# Substitutions in a nanobody against a bacterial HPt domain-containing protein

Target sequence: MNALKWDREFAMEQAADDRELLQELLTIFKDSLQADVLLIEQGLEEESPSKVCSAAHSIKGASASLGIMGIKELALIIEEESRAGGLETARLKLPELQSLLHQVQNL

Starting nanobody (VHH): EVQLVESGGGLVQPGRSLTLSCAASGFTLSDYLTGWYRQAPGKQRELVAAILNRTIRYADSVKGRFTISRDNAKNSIYLQMNSLRPEDTALYYCAAWVYDPSFENYWGQGTQVTVSS

In silico complex, binder last:
Amino acid sequence: MNALKWDREFAMEQAADDRELLQELLTIFKDSLQADVLLIEQGLEEESPSKVCSAAHSIKGASASLGIMGIKELALIIEEESRAGGLETARLKLPELQSLLHQVQNL
Amino acid sequence: EVQLVESGGGLVQPGRSLTLSCAASGFTLSDYLTGWYRQAPGKQRELVAAILNRTIRYADSVKGRFTISRDNAKNSIYLQMNSLRPEDTALYYCAAWVYDPSFENYWGQGTQVTVSS
Repeated sequence: MNALKWDREFAMEQAADDRELLQELLTIFKDSLQADVLLIEQGLEEESPSKVCSAAHSIKGASASLGIMGIKELALIIEEESRAGGLETARLKLPELQSLLHQVQNL
Repeated sequence: EVQLVESGGGLVQPGRSLTLSCAASGFTLSDYLTGWYRQAPGKQRELVAAILNRTIRYADSVKGRFTISRDNAKNSIYLQMNSLRPEDTALYYCAAWVYDPSFENYWGQGTQVTVSS
């Protein structure tokens, strides 16, 4: 149900309690996340742990910026394994990451 | 330990340019959503420009006139402000957004930009 684990209070506080500002920041996040998930997909097809790691690192920071902890936690797991050269976690978790990306679109 | 320091503000005539700088220490700026905000007297704080990874967003009122950029080697972001108008007069803040239960958000102290004849 609450797979995103979004800390809405943190995010609104960061937007200075400005709902319109929060929506603008979410739009930036949605665009960045969509691009980085594509990079993970490409990195998996190319068998490139460094590309997957770099994209996962970016997702982790972006998610942390808005308190979207479900995505941050998933990105951290992918980043850690791909930094060590492994791609199995990224392959297994990609469907879950794609599902979270779809859920984020409704914010 | 974590700091954001703005500089580059000043008094300028309409039509002129300024470059604002924001240097970060204590964390890696490029890992997070960062940007420039401004607040004019009696008004709410507004987003001017933000950068996250490769995505940049500008307020409609500054599109085409302002450019945000980032220098990862200097752990800094910049705001190039061209064609300045009196309505751009405000206190400009650099900010970085990091969720961490053990600390507060990071905002700079602000640098004043005044556009007046």

The site on this HPt domain-containing protein was mostly helical. Its hydrophobic center, including target L25, I28, F29 and A62, met binder L33 from CDR1, L52 from CDR2 and W97 from CDR3. Binder Y99 covered a neighboring patch around target F10 and M69, and polar contacts lined the edges. Numbering is sequential along each chain and follows no antibody scheme.

All structures and outcomes here were computed, and none was measured in an experiment. Each variant was built on and compared with the best design so far, called the parent.

## N53→R

The N53→R variant showed poorer predicted binding. In the parent, N53 of CDR2 hydrogen-bonded to target S32 and D36 and rested against S58. Arginine could in principle pair with D36, but its length may have been hard to accommodate. The variant could not be placed reliably on the target, so this remained an inference, and N53 stayed.

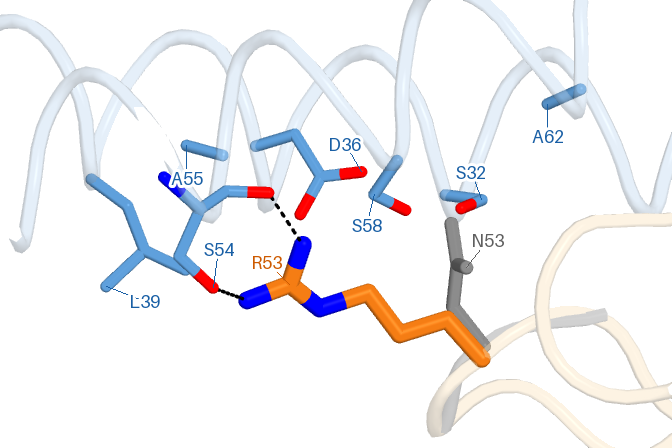
N53→R near target S32, D36 and S58, with the old side chain gray, the new one orange and target residues blue. Throughout, dashed lines are the polar contacts of just the one model drawn; the text counts only contacts that most of the models share.

## N53→H

With N53→H in the binder, its affinity was predicted to hold about steady. Histidine kept the hydrogen bond to target S32 and the packing against S58, and traded the bond to D36 for one to the S58 backbone. Binder L47 also lost contact with target E24. One polar side chain apparently stood in for the other, and the parent was retained.

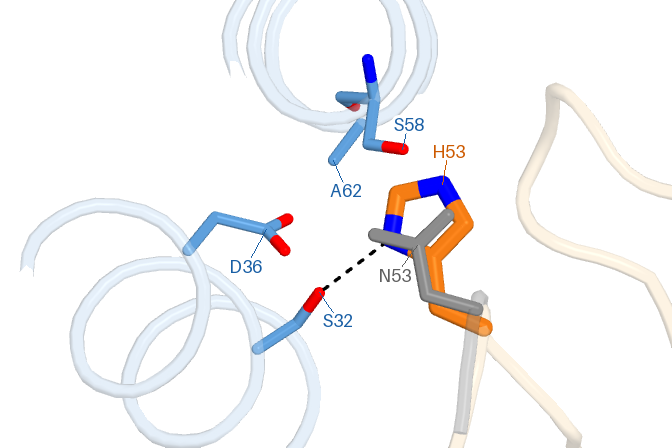
N53→H beside target S32, D36, S58 and A62.

## R54→G/Y99→T

With R54→G/Y99→T, the modelled binder appeared to bind much less tightly. R54 of CDR2 had formed a salt bridge with target D36. Y99 had hydrogen-bonded to target D7 and lain against F10, A64, G67 and M69. Glycine cannot form a salt bridge, and threonine covers far less surface than tyrosine. Either loss could have mattered, but no dependable complex emerged, and neither substitution was kept.

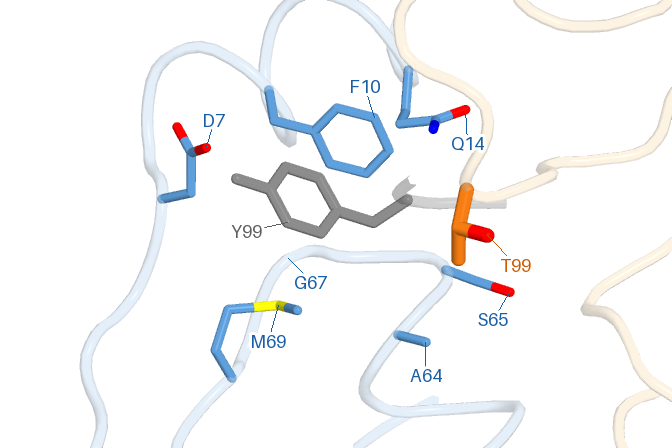
Y99→T among target D7, F10, A64 and M69.

## D31→E/Y32→R/W97→L

The binder with D31→E/Y32→R/W97→L was expected to bind about as avidly as the parent. In CDR1, E31 preserved the hydrogen bond to target H57 and added packing there, while R32 gave up the tyrosine's contact with target G61 and only grazed S65.

In CDR3, L97 lost target A15 and L25 but still touched Q14 and S65, and its backbone still bonded to S65. Binder N53 lost its bond to target D36. The surviving contacts may have sufficed, or gains may have offset losses. The parent stayed.

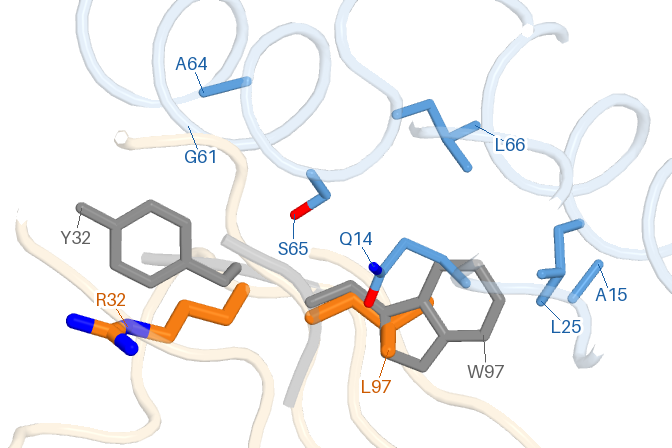
W97→L and Y32→R with target Q14, A15, L25, G61 and S65.

## R54→E/T55→R/Y99→M

Following R54→E/T55→R/Y99→M, the binder was predicted to bind far more weakly. Glutamate put a negative charge where R54 had paired with target D36, which could have caused repulsion. Arginine replaced a small residue lying against target I28, and methionine removed the hydroxyl that had bonded to target D7. Without a trustworthy structure or single substitutions, these effects could not be separated. The variant was dropped.

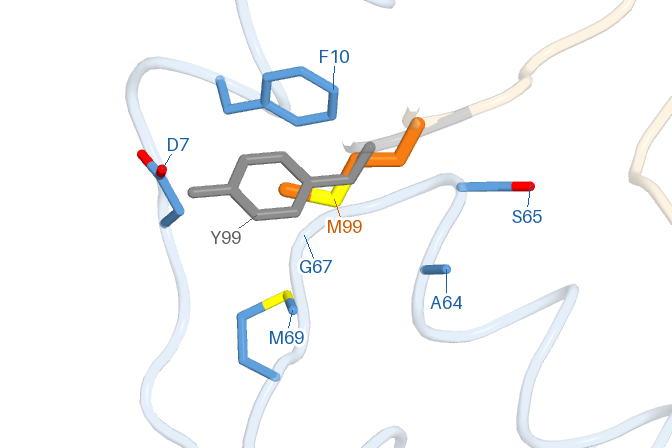
Y99→M near target D7, F10, A64 and M69.

## Y99→I/N105→S

The Y99→I/N105→S variant showed poorer computed binding and was set aside. S105 in CDR3 still hydrogen-bonded to target Q14, though without the asparagine's packing. I99 touched only target A64, losing D7, F10, G67, M69 and the backbone hydrogen bond to A64. The likelier cause was therefore position 99, where a short, β-branched side chain seemed unable to span the patch.

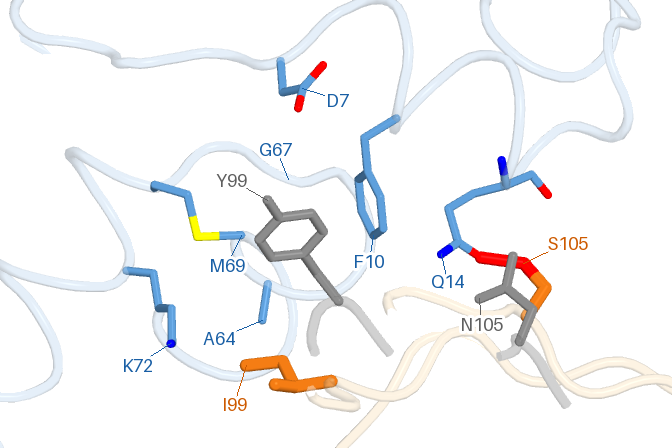
Y99→I and N105→S with target D7, F10, Q14, A64 and M69.

## T55→S/R57→S/Y99→F

When the binder carried T55→S/R57→S/Y99→F, its predicted affinity rose sharply. In CDR2, S55 still lay against target I28, while S57 exchanged the arginine's contact with I28 for a hydrogen bond to target E24. F99, lacking a hydroxyl, no longer bonded to target D7, but its ring stayed against D7, F10 and M69.

The whole binder also shifted. Framework Y37 left target L21 to contact Q14 and bond to its backbone, and framework R45 bonded to the backbone of target E13. Binder L33 and L47 lost target I28 and E24, respectively. The gain may have come from this new seating, and no single substitution could be credited. The variant became the parent.

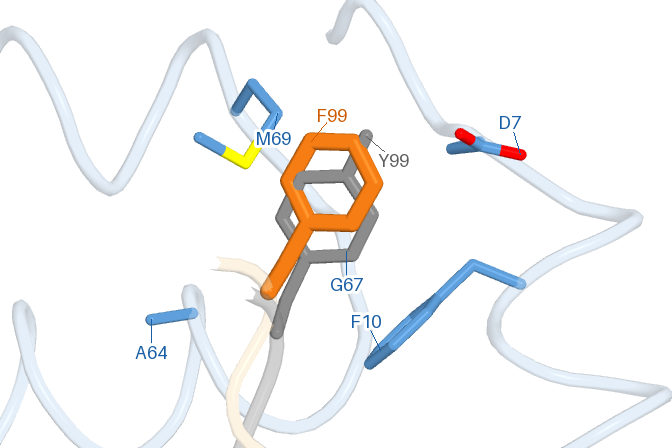
Y99→F beside target D7, F10, A64 and M69.

## N53→H/I56→V

With N53→H/I56→V, the binder appeared in the prediction to bind more tightly, and both substitutions were carried forward. N53 in this parent bonded only to target S32, whereas H53 reached both S32 and S58. Position 56 of CDR2 merely brushed target I28 before and after. The added bond was a plausible cause, but histidine alone had been neutral earlier, so the new seating or V56 may have contributed.

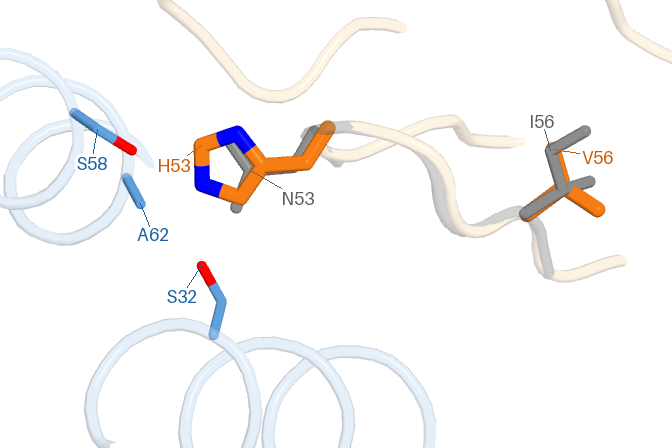
N53→H and I56→V with target S32, S58 and A62.

## S55→R

The binder with S55→R was expected to bind much less avidly than the parent. Serine had sat against target I28, and the prediction gave no firm placement once arginine replaced it. A long, charged side chain apparently did not suit that spot in this parent, although no particular clash could be identified. S55 was kept.

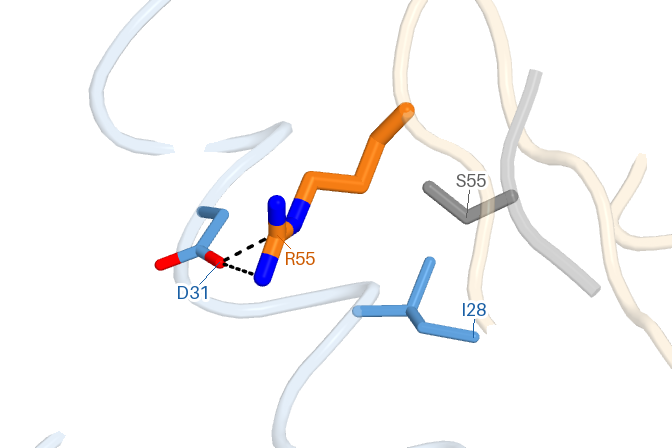
S55→R near target I28 and target D31.

## S55→R/F99→M/F103→S

Following S55→R/F99→M/F103→S, computed binding was far weaker, and the arrangement of the complex was uncertain. Methionine replaced the ring that had covered target D7, F10 and M69, while F103 of CDR3 had made no consistent target contact. Because S55→R alone had already been very costly in this parent, the rejected variant said little about the other two substitutions.

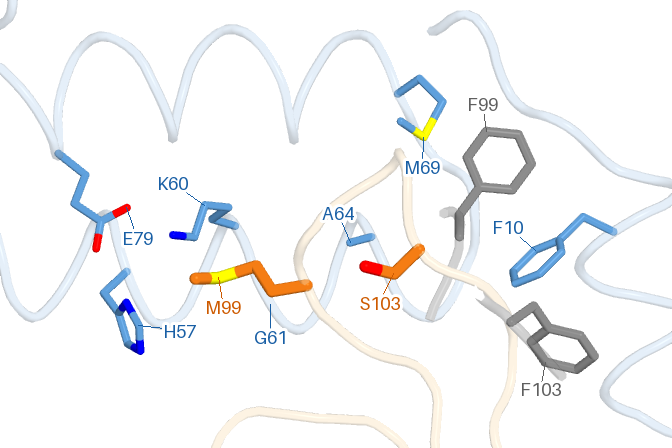
F99→M and F103→S, laid onto the parent's pose, with target F10, H57, K60, A64 and M69.

## Y32→N/L33→R/V98→M

The Y32→N/L33→R/V98→M variant showed much poorer predicted binding and was discarded. Binder Y32 had covered target G61, L33 had met target L25, and V98 of CDR3 had only skimmed target F10. Burying a charge is costly, so arginine at the hydrophobic center was a natural suspect. No reliable structure was available to support that reading.

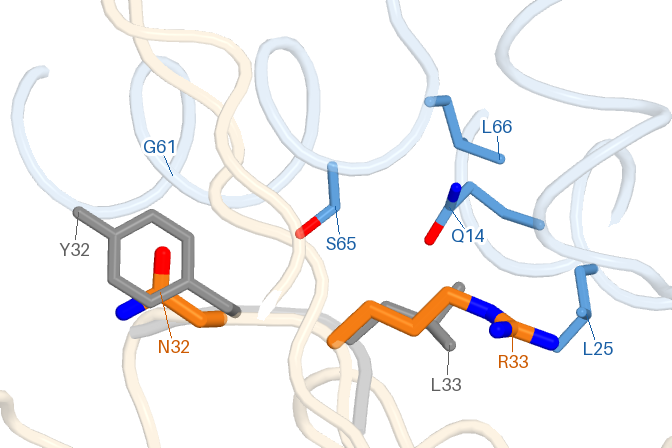
L33→R and Y32→N, superimposed on the parent's pose, with target L25, G61, S65 and L66.

## S57→K/F99→L/F103→T

Once the binder carried S57→K/F99→L/F103→T, its modelled affinity fell steeply. K57 lay along target E24 and I28, but lost the serine's hydrogen bond and formed no salt bridge. L99 kept target F10 and M69 and exchanged D7 for A64, while T103 made no lasting contact.

Elsewhere, binder L47 lost target A15, binder A50 lost target L25, and binder H53 lost its bond to target S58. These scattered losses suggested a looser fit across the site. The parent stood.

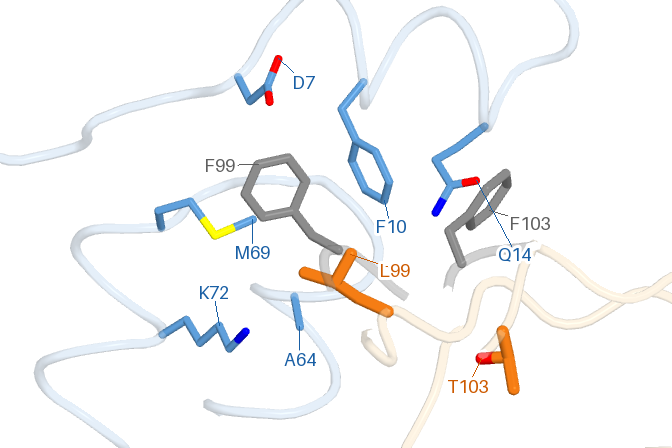
F99→L and F103→T with target D7, F10, A64 and M69.

## Y32→E/L33→V

With Y32→E/L33→V, the modelled binder appeared to bind far less tightly and could not be positioned with any certainty. Glutamate put a charge where an aromatic residue had covered target G61, and valine, a carbon shorter than leucine, may have fallen short of target L25. Either CDR1 substitution could have been responsible, and neither was retained.

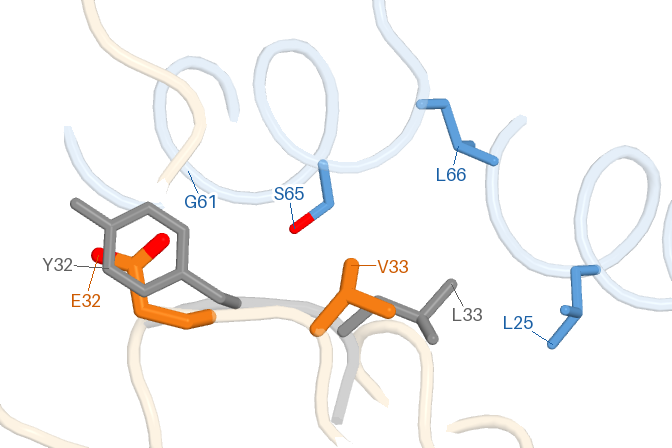
L33→V and Y32→E, overlaid on the parent's pose, with target L25, G61, S65 and L66.

## L52→I

The binder with L52→I was expected to bind much less avidly than the parent. Isoleucine still touched target I28 and A62 but no longer reached F29. Binder A50 and W97 lost target L25 and L22, respectively, and binder H53 lost its bond to target S32, although F99 gained target A64.

Leucine and isoleucine are isomers, so the result pointed to shape. Branching closer to the backbone probably spoiled the fit toward F29 and unsettled other contacts. L52 remained.

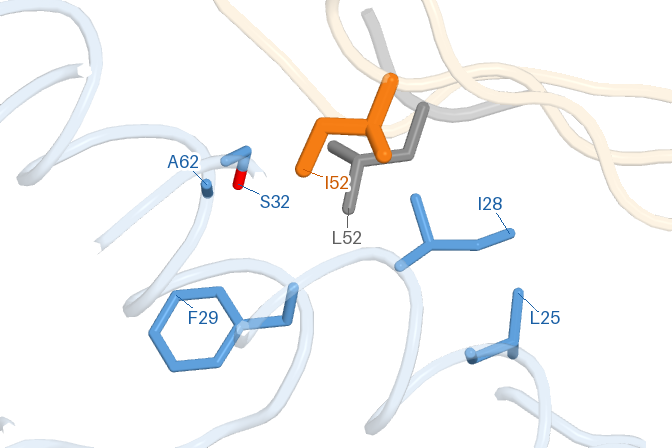
L52→I among target L25, I28, F29, S32 and A62.

## L33→I

Following L33→I, the binder was predicted to bind more strongly, and this variant became the parent. I33 kept the contact with target L25 and its backbone hydrogen bond to S65, and added packing against S65 and L66. Binder Y37 gained target A16 and binder S57 gained target L21, while H53 lost its bond to target S32.

The exchange that had hurt at position 52 thus helped here, probably because a branch near the backbone filled space beside S65 and L66.

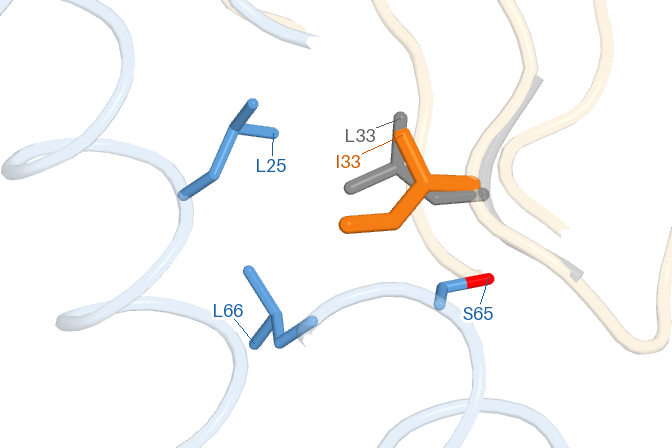
L33→I beside target L25, S65 and L66.

## S55→R/S57→R/F99→M

The S55→R/S57→R/F99→M variant showed essentially unchanged predicted binding. Both arginines lay against target I28, with R55 forming a salt bridge to target D31 and R57 another to target E24. M99 reached target D7, F10 and M69. In the framework, K63 lost its own bridge to E24, and R45 gained target A16.

R55 had been costly before, so its tolerance here presumably depended on its neighbors, perhaps I33 or R57. The new salt bridges brought no net gain, and the parent was kept.

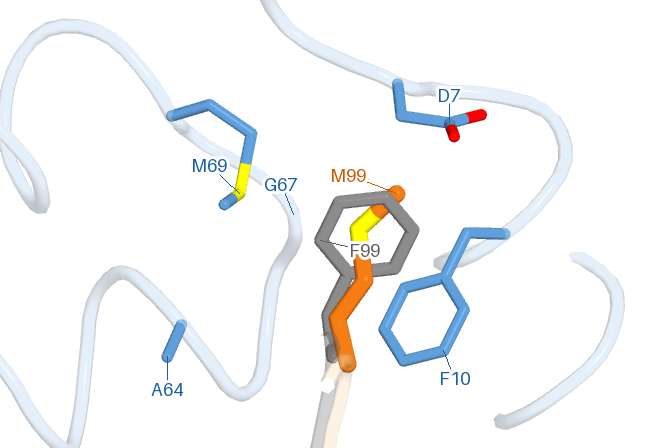
F99→M with target D7, F10, G67 and M69.

## L52→V/V56→I/S57→R

With L52→V/V56→I/S57→R in place, computed affinity fell greatly, and no credible complex was obtained. V56 had scarcely met target I28, and S57 had touched target L21 and bonded to E24, but I56 and R57 had each been tolerated before. Suspicion therefore fell on V52, which is β-branched like isoleucine and smaller still, and may have missed target F29. The variant was not adopted.

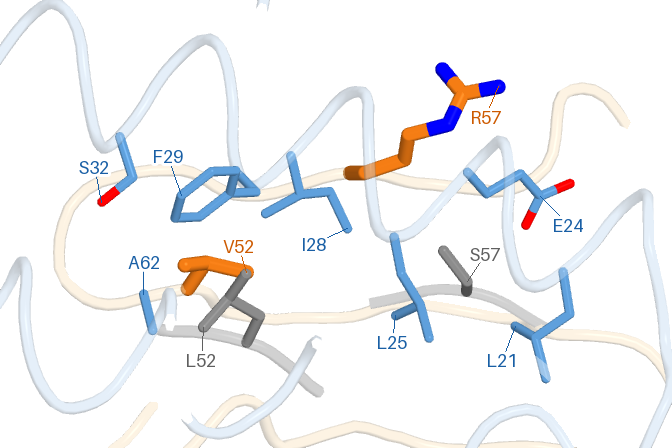
L52→V and S57→R with target L21, E24, I28, F29 and A62.

## H53→N/S57→R/F99→Y

With H53→N/S57→R/F99→Y, the modelled binder appeared to bind about as tightly as the parent, which was retained. All three substitutions restored starting residues. N53 bonded to target S32, which histidine had only grazed, and Y99 bonded to target D7 while covering F10 and M69. R57 formed a salt bridge with target E24 as binder K63 lost its own. In this background, the two sets of residues seemed interchangeable.

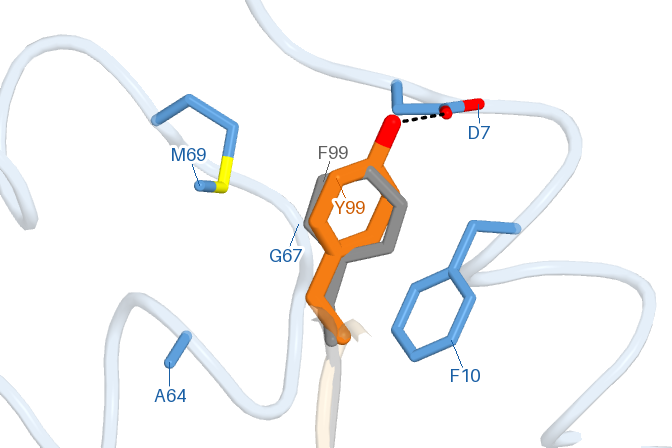
F99→Y near target D7, F10, G67 and M69.

## The resulting design

The best design carried L33→I/N53→H/T55→S/I56→V/R57→S/Y99→F. Its interface was confidently modelled, and its predicted binding was far better than that of the starting nanobody.

Final sequence: EVQLVESGGGLVQPGRSLTLSCAASGFTLSDYITGWYRQAPGKQRELVAAILHRSVSYADSVKGRFTISRDNAKNSIYLQMNSLRPEDTALYYCAAWVFDPSFENYWGQGTQVTVSS

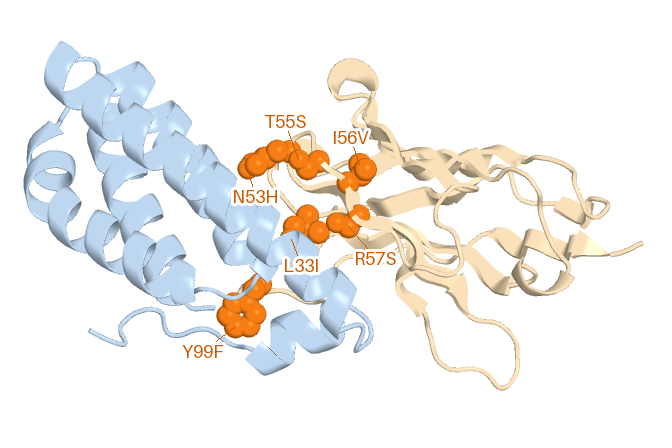
The whole final complex, with the target pale blue, the binder pale orange and side chains that differ from the start as orange spheres.

## What the predictions favored

At the center, the predictions favored hydrophobic side chains of particular shapes: leucine at binder position 52, against target I28, F29 and A62, and isoleucine at 33, against target L25, S65 and L66. Single substitutions supported both preferences. At 99, phenylalanine or tyrosine suited target F10 and M69, with methionine tolerated in one combination. Binder W97 made broad contacts, although leucine was accepted there alongside other substitutions.

The rim allowed more choice. Binder position 53 took asparagine or histidine, serine at 55 fitted against target I28, and serine or arginine at 57 engaged target E24. Framework Y37 and R45 bonded to the target backbone at Q14 and E13.

The predictions disfavored β-branching at 52 and arginine at 53, and accepted arginine at 55 in only one background. On weaker evidence from combined substitutions, they also argued against arginine or valine at 33, removal of R54, and threonine, isoleucine or leucine at 99.